The target, a DUF1330 domain-containing protein from Micrococcales, has this sequence: MAAYISIDMTPHDPEAIAEYERNVQPILASYGGRVIARDEDPIIAEGRREPRLAVLIRFPDKAAFRRFYESDEYAPWKEFRLRNATEDAIVLEGPDDLAV

The starting design is a 93-residue minibinder: HLTFDELSALVLSQLIEQNKDNPHVERVARYMRSFIPRMKGWYLELKNSGDPDFSEEEFLAQHREFLIRQFKMLLEYYDRKAKEASGEGAGNQ

The two are predicted to dock like this:
Amino acid sequence: MAAYISIDMTPHDPEAIAEYERNVQPILASYGGRVIARDEDPIIAEGRREPRLAVLIRFPDKAAFRRFYESDEYAPWKEFRLRNATEDAIVLEGPDDLAV
Amino acid sequence: HLTFDELSALVLSQLIEQNKDNPHVERVARYMRSFIPRMKGWYLELKNSGDPDFSEEEFLAQHREFLIRQFKMLLEYYDRKAKEASGEGAGNQ
């Protein structure tokens, strides 16, 4: 079962978050993570969430996500992000092949 | 024109020498050596994808910049963690 990370983010410093994304991309990719959607103008269908950036990332499974998220490679970038954005994220399981 | 492997080895060697007095350099170097093969997998996936937007030259330039920034970030991270571990045992000061 693949793991899907749904991220709602509001950058406080957009240039800092751009740097964060550039440097985290290689790290998440090395753990098998792949960004499958990124939207700076998401449709807010319902609710009170007002993200300025929405991202969907697929990992091979939840264990791969946990290895990435808890890695020393990511840790300093997580700290950097926390200083520069507000984020809500959840991780859920889904089919390994969403389309075929 | 360096291959992914040649570039990775060259940059890592330079970073190790530039930081040889840092107590964490060996740990960070080992971590980067285990990381780079996983990055190669992603690099080859993109290179072999047929994506017209893929530029090997640009990817390798970004890879060089990433190695430099990541090495520095990990050195600083381990230094900070070592100081926090010492401070936790001594109480709050």

The binder's second and third helices meet two stretches of the target. One runs from Asn23 to Arg34 and includes the nonpolar Pro26, Ile27 and Ala29. The other sets Pro76 and Trp77 among three acids, Asp72, Glu73 and Glu79.

All structures here, and all effects on binding, are computed rather than measured. Each step changes the reference, meaning the best design so far.

What happens with Q70Y, in the binder's third helix?

Prediction: The calculation strongly disfavors it. Gln70 hydrogen-bonds to the target's Trp77 and to the backbone of its Glu73. The variant cannot be placed reliably on the target, so we can only infer that a bulky ring is a poor substitute for that amide.

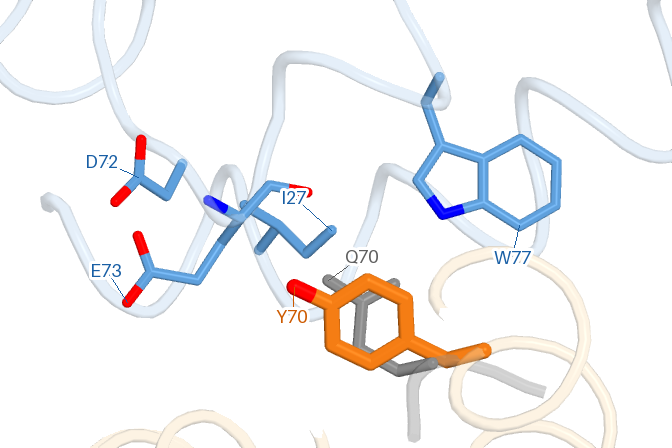
Q70Y near target Glu73 and Trp77, with the old side chain gray, the new one orange and target residues blue. Only one of the repeated predictions is pictured each time, with dashes for its possible hydrogen bonds; the text goes by what most predictions agree on, which may be fewer bonds.

What about R38Q in the second helix, with R80Y in the third?

Prediction: This pair is strongly disfavored. Gln38 still rests against target Ser30 and Tyr31, but lacks arginine's salt bridge to Glu73 and hydrogen bond to the Ser30 backbone. Tyr80 only grazes target Glu79, formerly a salt-bridge partner. Losing two positive charges beside an acidic surface probably hurts, though we cannot divide the cost between them.

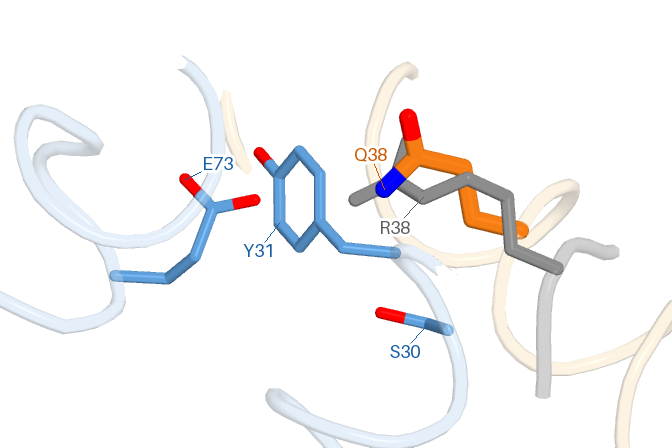
R38Q beside target Ser30, Tyr31 and Glu73.

How does M73Y fare in the third helix?

Prediction: It is disfavored. Both side chains lie against target Pro76 and Trp77. Elsewhere, binder Lys81 gains a salt bridge to target Glu79, while binder Phe35 loses target Ile27. These contacts give no clear explanation; flexible methionine may simply fit better.

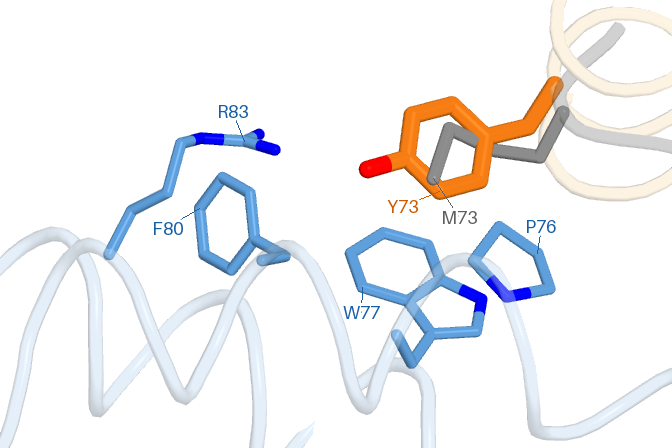
M73Y with target Pro76, Trp77, Phe80 and Arg83.

And M39F, in the second helix?

Prediction: The calculation favors it, and it joins the reference. Phe39 keeps methionine's contact with target Pro26 and also reaches Ala29. Binder Phe35 loses target Ile27, and binder Arg38 shifts its hydrogen bond from the backbone of target Ser30 to the side chain. A firmer hydrophobic group plausibly suits this nonpolar patch.

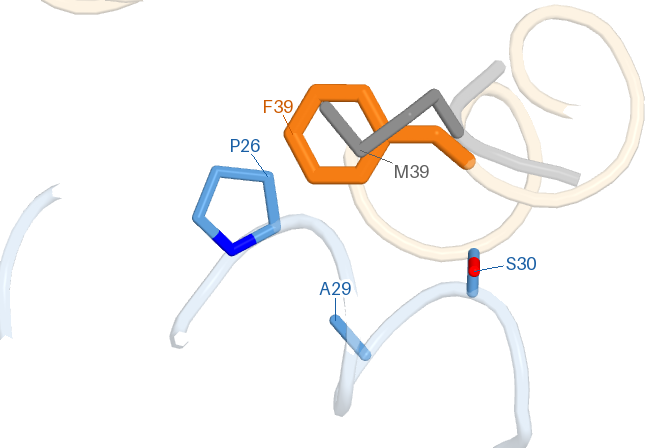
M39F against target Pro26, Ala29 and Ser30.

What does Y31I do, earlier in the same binder helix?

Prediction: It makes little difference, so the reference keeps Tyr31. Isoleucine still touches target Asp72 and Glu73 but cannot make tyrosine's hydrogen bond to Asp72. That bond may be dispensable, or offset by a new one between binder Arg69 and target Asn23.

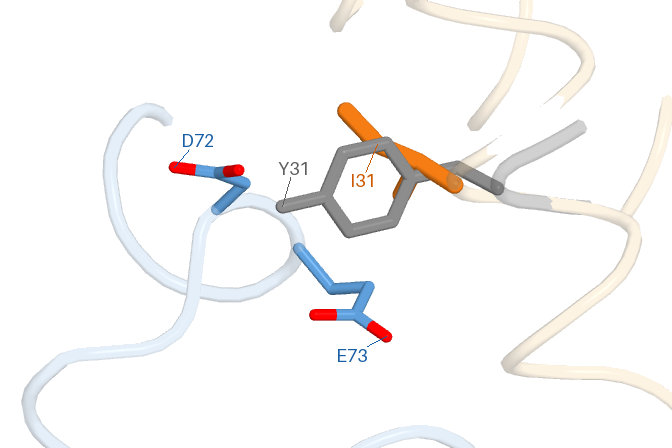
Binder change Y31I beside target Asp72 and Glu73.

What follows from W42Y and Q70P, one in each contacting helix?

Prediction: Together they are disfavored. Tyr42 retains target Ala29 and Arg34 but loses tryptophan's reach to Gln25. Pro70 gives up glutamine's hydrogen bonds and finds no lasting partner. Proline also tends to disrupt helices, although either change could be responsible.

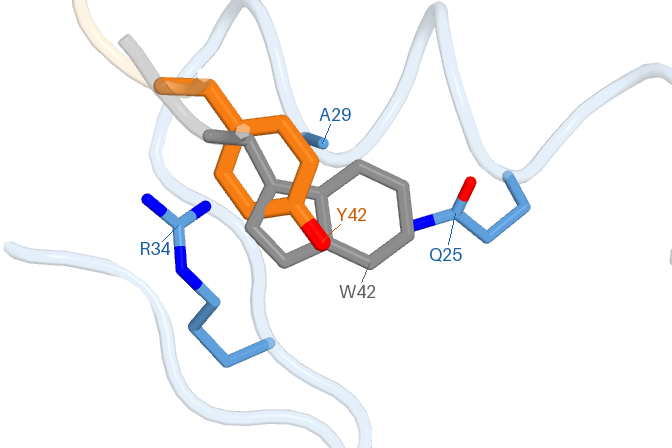
W42Y with target Gln25, Ala29 and Arg34.

How about F35L in the second helix and R69T in the third?

Prediction: The combination is favored, and both changes carry forward. Leu35 touches target Glu73, whereas phenylalanine lies on Pro26 and Ser30. Thr69 gives up a salt bridge to target Glu19, keeps Trp77 and adds Asn23. Binder Arg38 also regains its hydrogen bond to the target's Ser30 backbone. Smaller side chains may let the helices settle better, but neither change can be credited alone.

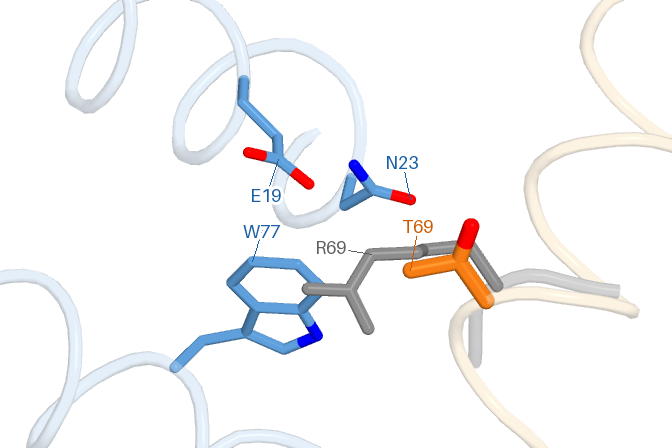
R69T among target Glu19, Asn23 and Trp77.

Where do L35Y and Q70F take us?

Prediction: The calculation disfavors this variant. Tyr35 trades target Glu73 for Pro26 and Ser30. Phe70 touches target Glu73, but without glutamine's hydrogen bonds, and binder Arg38 loses its backbone bond to target Ser30. The new packing apparently fails to repay the lost polar contacts.

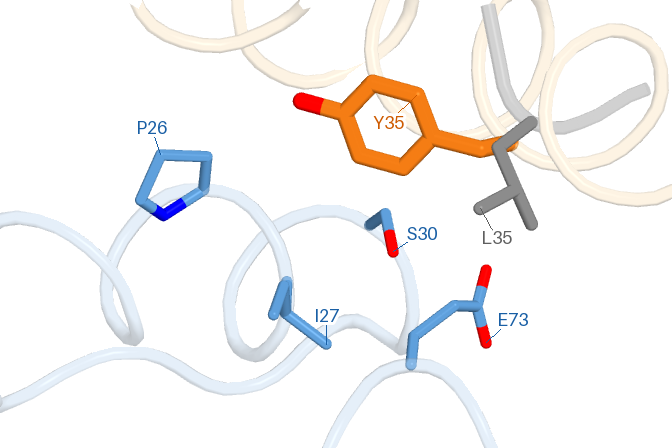
L35Y with target Pro26, Ile27, Ser30 and Glu73.

What is the effect of Y77N, in the binder's third helix?

Prediction: This change is disfavored. Tyrosine spans target Asp72, Ala75 and Pro76, while asparagine reaches only Pro76. The ring's broad surface seems to matter more than the salt bridge that appears between binder Lys81 and target Asp72.

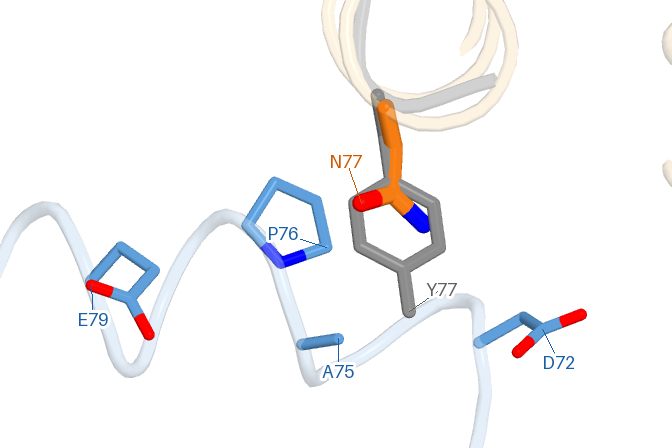
Y77N near target Asp72, Ala75, Pro76 and Glu79.

What of F66L, earlier in that helix?

Prediction: Leucine is disfavored. It holds target Asn23 and Pro26 but loses phenylalanine's contact with Ile27. Binder Phe39 shifts from target Ser30 to Ile27, and binder Arg38 loses its backbone hydrogen bond. A smaller side chain here may unsettle the neighboring helix.

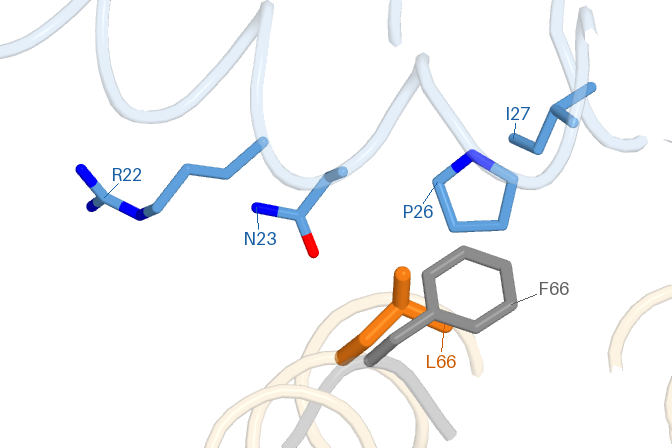
F66L facing target Arg22, Asn23, Pro26 and Ile27.

How does E45K in the second helix combine with L74I in the third?

Prediction: The pair is disfavored by the calculation. Glu45 forms a salt bridge with target Arg34, whereas lysine, positive like that arginine, makes no persistent contact. Ile74 rests on target Glu73, where leucine only brushes Asp72 and Glu73. Charge reversal is a plausible cause, but this step does not isolate it.

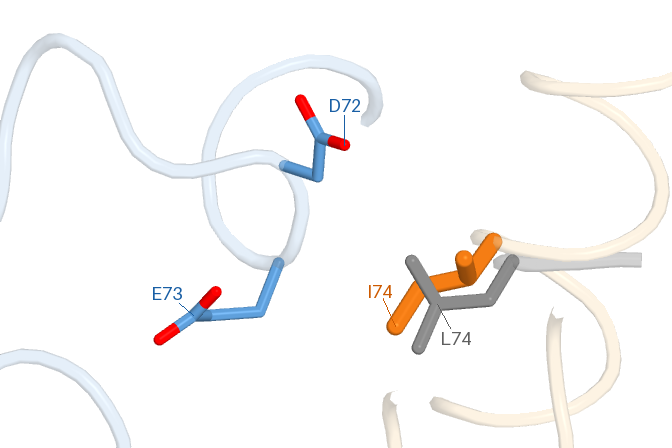
L74I beside target Asp72 and Glu73.

What if we make L74Y and Y78W, a turn apart in the third helix?

Prediction: The calculation strongly disfavors them. Tyr74 makes fuller contact with target Asp72 than leucine does, but Trp78 loses both tyrosine's packing and its hydrogen bond to that acid. Binder Tyr77 also leaves Asp72. Two enlarged side chains may crowd this corner of the interface.

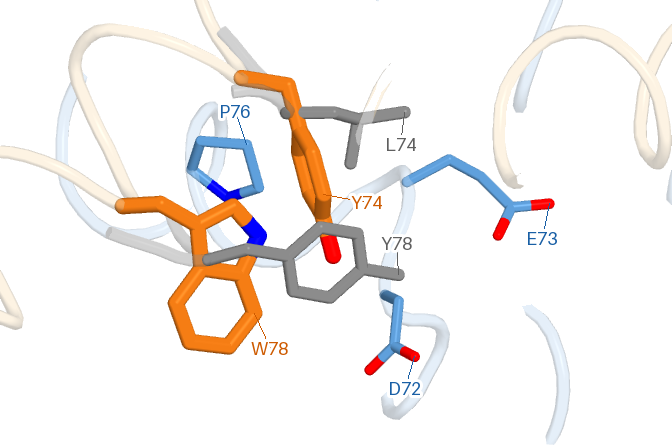
L74Y and Y78W near target Asp72, Glu73 and Pro76.

Back in the second helix, what does R38Y do alone?

Prediction: It is strongly disfavored. Arg38 hydrogen-bonds to the backbone and side chain of target Ser30, touches target Tyr31 and forms a salt bridge with Glu73. Tyrosine keeps only the packing against Ser30. This single change suggests that arginine's reach and charge tie the two target stretches together.

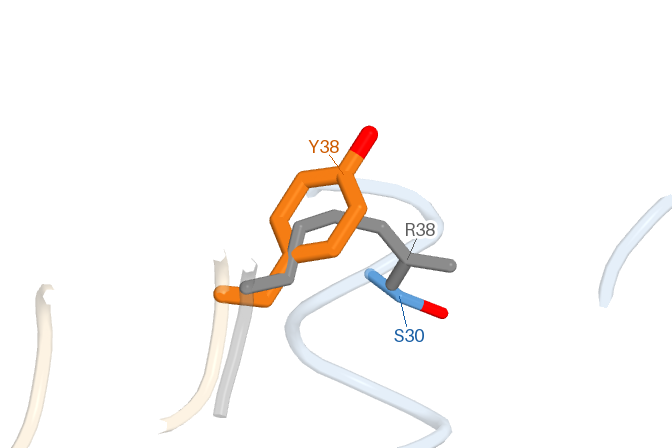
R38Y beside target Ser30, with the old binder laid onto the new pose.

And two leucines, R38L and M73L?

Prediction: These are disfavored. Leu38 touches target Ser30 but has none of arginine's polar contacts. Leu73 keeps methionine's partners, target Pro76 and Trp77, although binder Tyr77 loses Pro76. The previous step points toward the missing arginine, without clearing M73L.

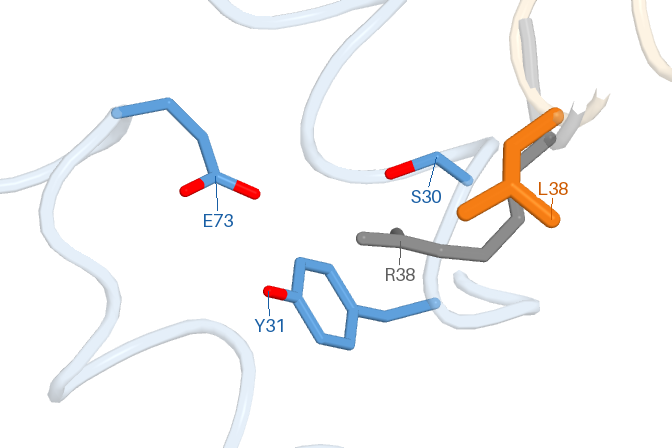
R38L with target Ser30, Tyr31 and Glu73.

How does F39I compare with the reference?

Prediction: The two are about level, and Phe39 stays. Isoleucine keeps target Pro26 and loses Ser30, while binder Trp42 picks up target Gln25 and Pro26. An aromatic ring thus seems optional here, perhaps because a branched hydrophobic residue and its neighbor can share the surface.

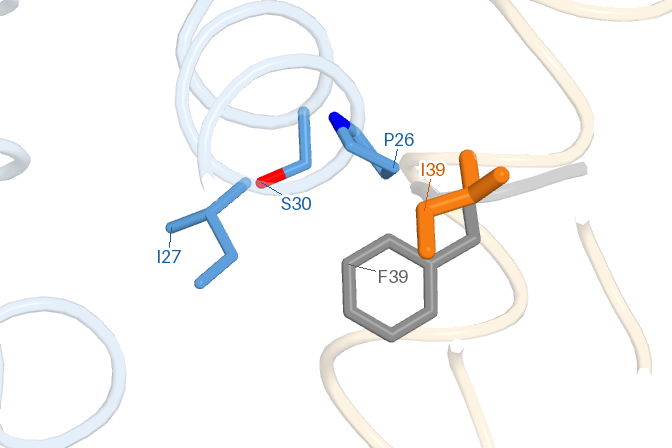
F39I near target Pro26, Ile27 and Ser30.

What happens with K81A, farther along the third helix?

Prediction: The calculation is essentially indifferent, and the reference stands. Neither lysine nor alanine holds a lasting contact with the target, which probably explains the tolerance.

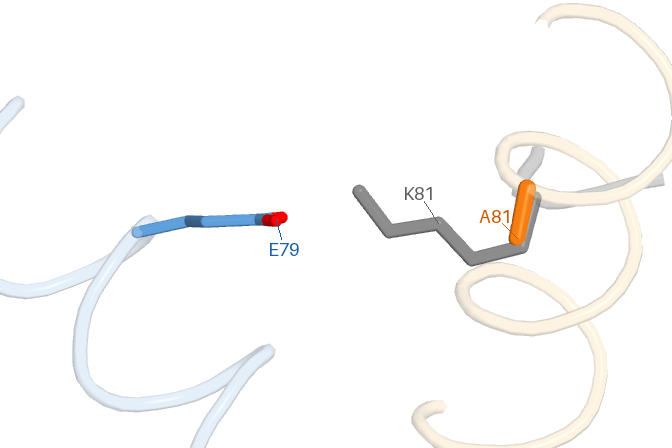
K81A with target Glu79.

What does F66S do, putting a small polar residue in the third helix?

Prediction: Serine is disfavored. It hydrogen-bonds to target Asn23 but gives up the ring's packing on Asn23, Pro26 and Ile27. Binder Phe39 and Arg38 respond as they do to F66L, again suggesting that this position needs hydrophobic bulk.

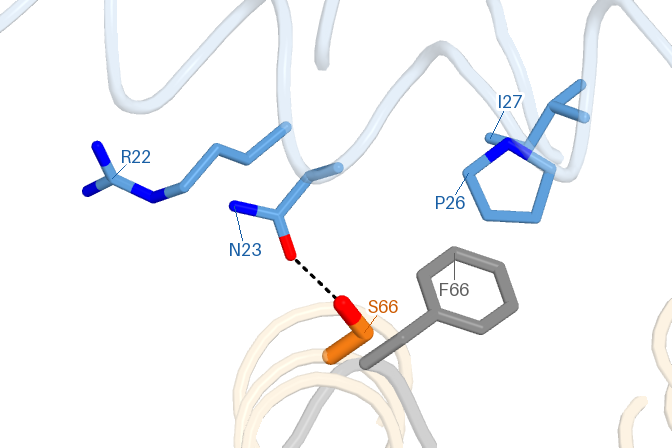
F66S facing target Arg22, Asn23, Pro26 and Ile27.

The best design overall carries F35L, M39F and R69T. It is strongly favored over the start, and its interface is predicted with confidence: HLTFDELSALVLSQLIEQNKDNPHVERVARYMRSLIPRFKGWYLELKNSGDPDFSEEEFLAQHREFLITQFKMLLEYYDRKAKEASGEGAGNQ

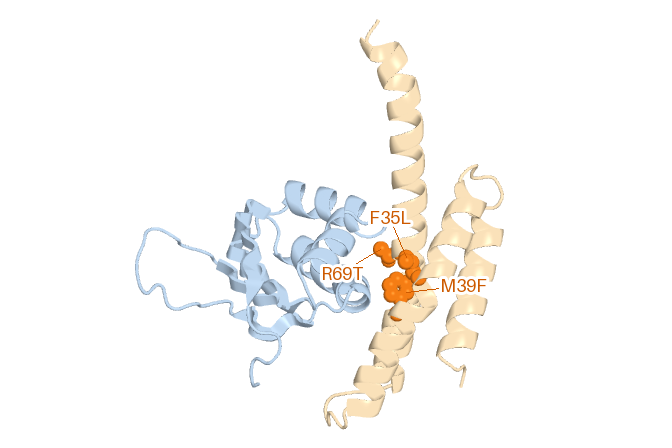
The final complex, with the target pale blue, the binder pale orange and side chains that differ from the start as orange spheres.

So what does this target want from a binder? The predictions favor Arg38 linking target Ser30 to Glu73, and Gln70 hydrogen-bonding to target Trp77 and the Glu73 backbone. Around these, they favor broad rings at binder positions 66 and 77, methionine over tyrosine at 73, and phenylalanine or isoleucine at 39, against target Pro26. Binder Leu35 and Thr69 are favored as a pair.

Binder Trp42 covers target Ala29 and Arg34, while binder Glu45, Tyr78 and Arg80 supply polar partners for target Arg34, Asp72 and Glu79, respectively. These look worth keeping, though the evidence comes only from paired changes. The binder tolerates isoleucine at 31 and alanine at 81. The predictions argue against rings at 38 or 70, smaller side chains at 66 or 77, and enlarging 74 and 78 together.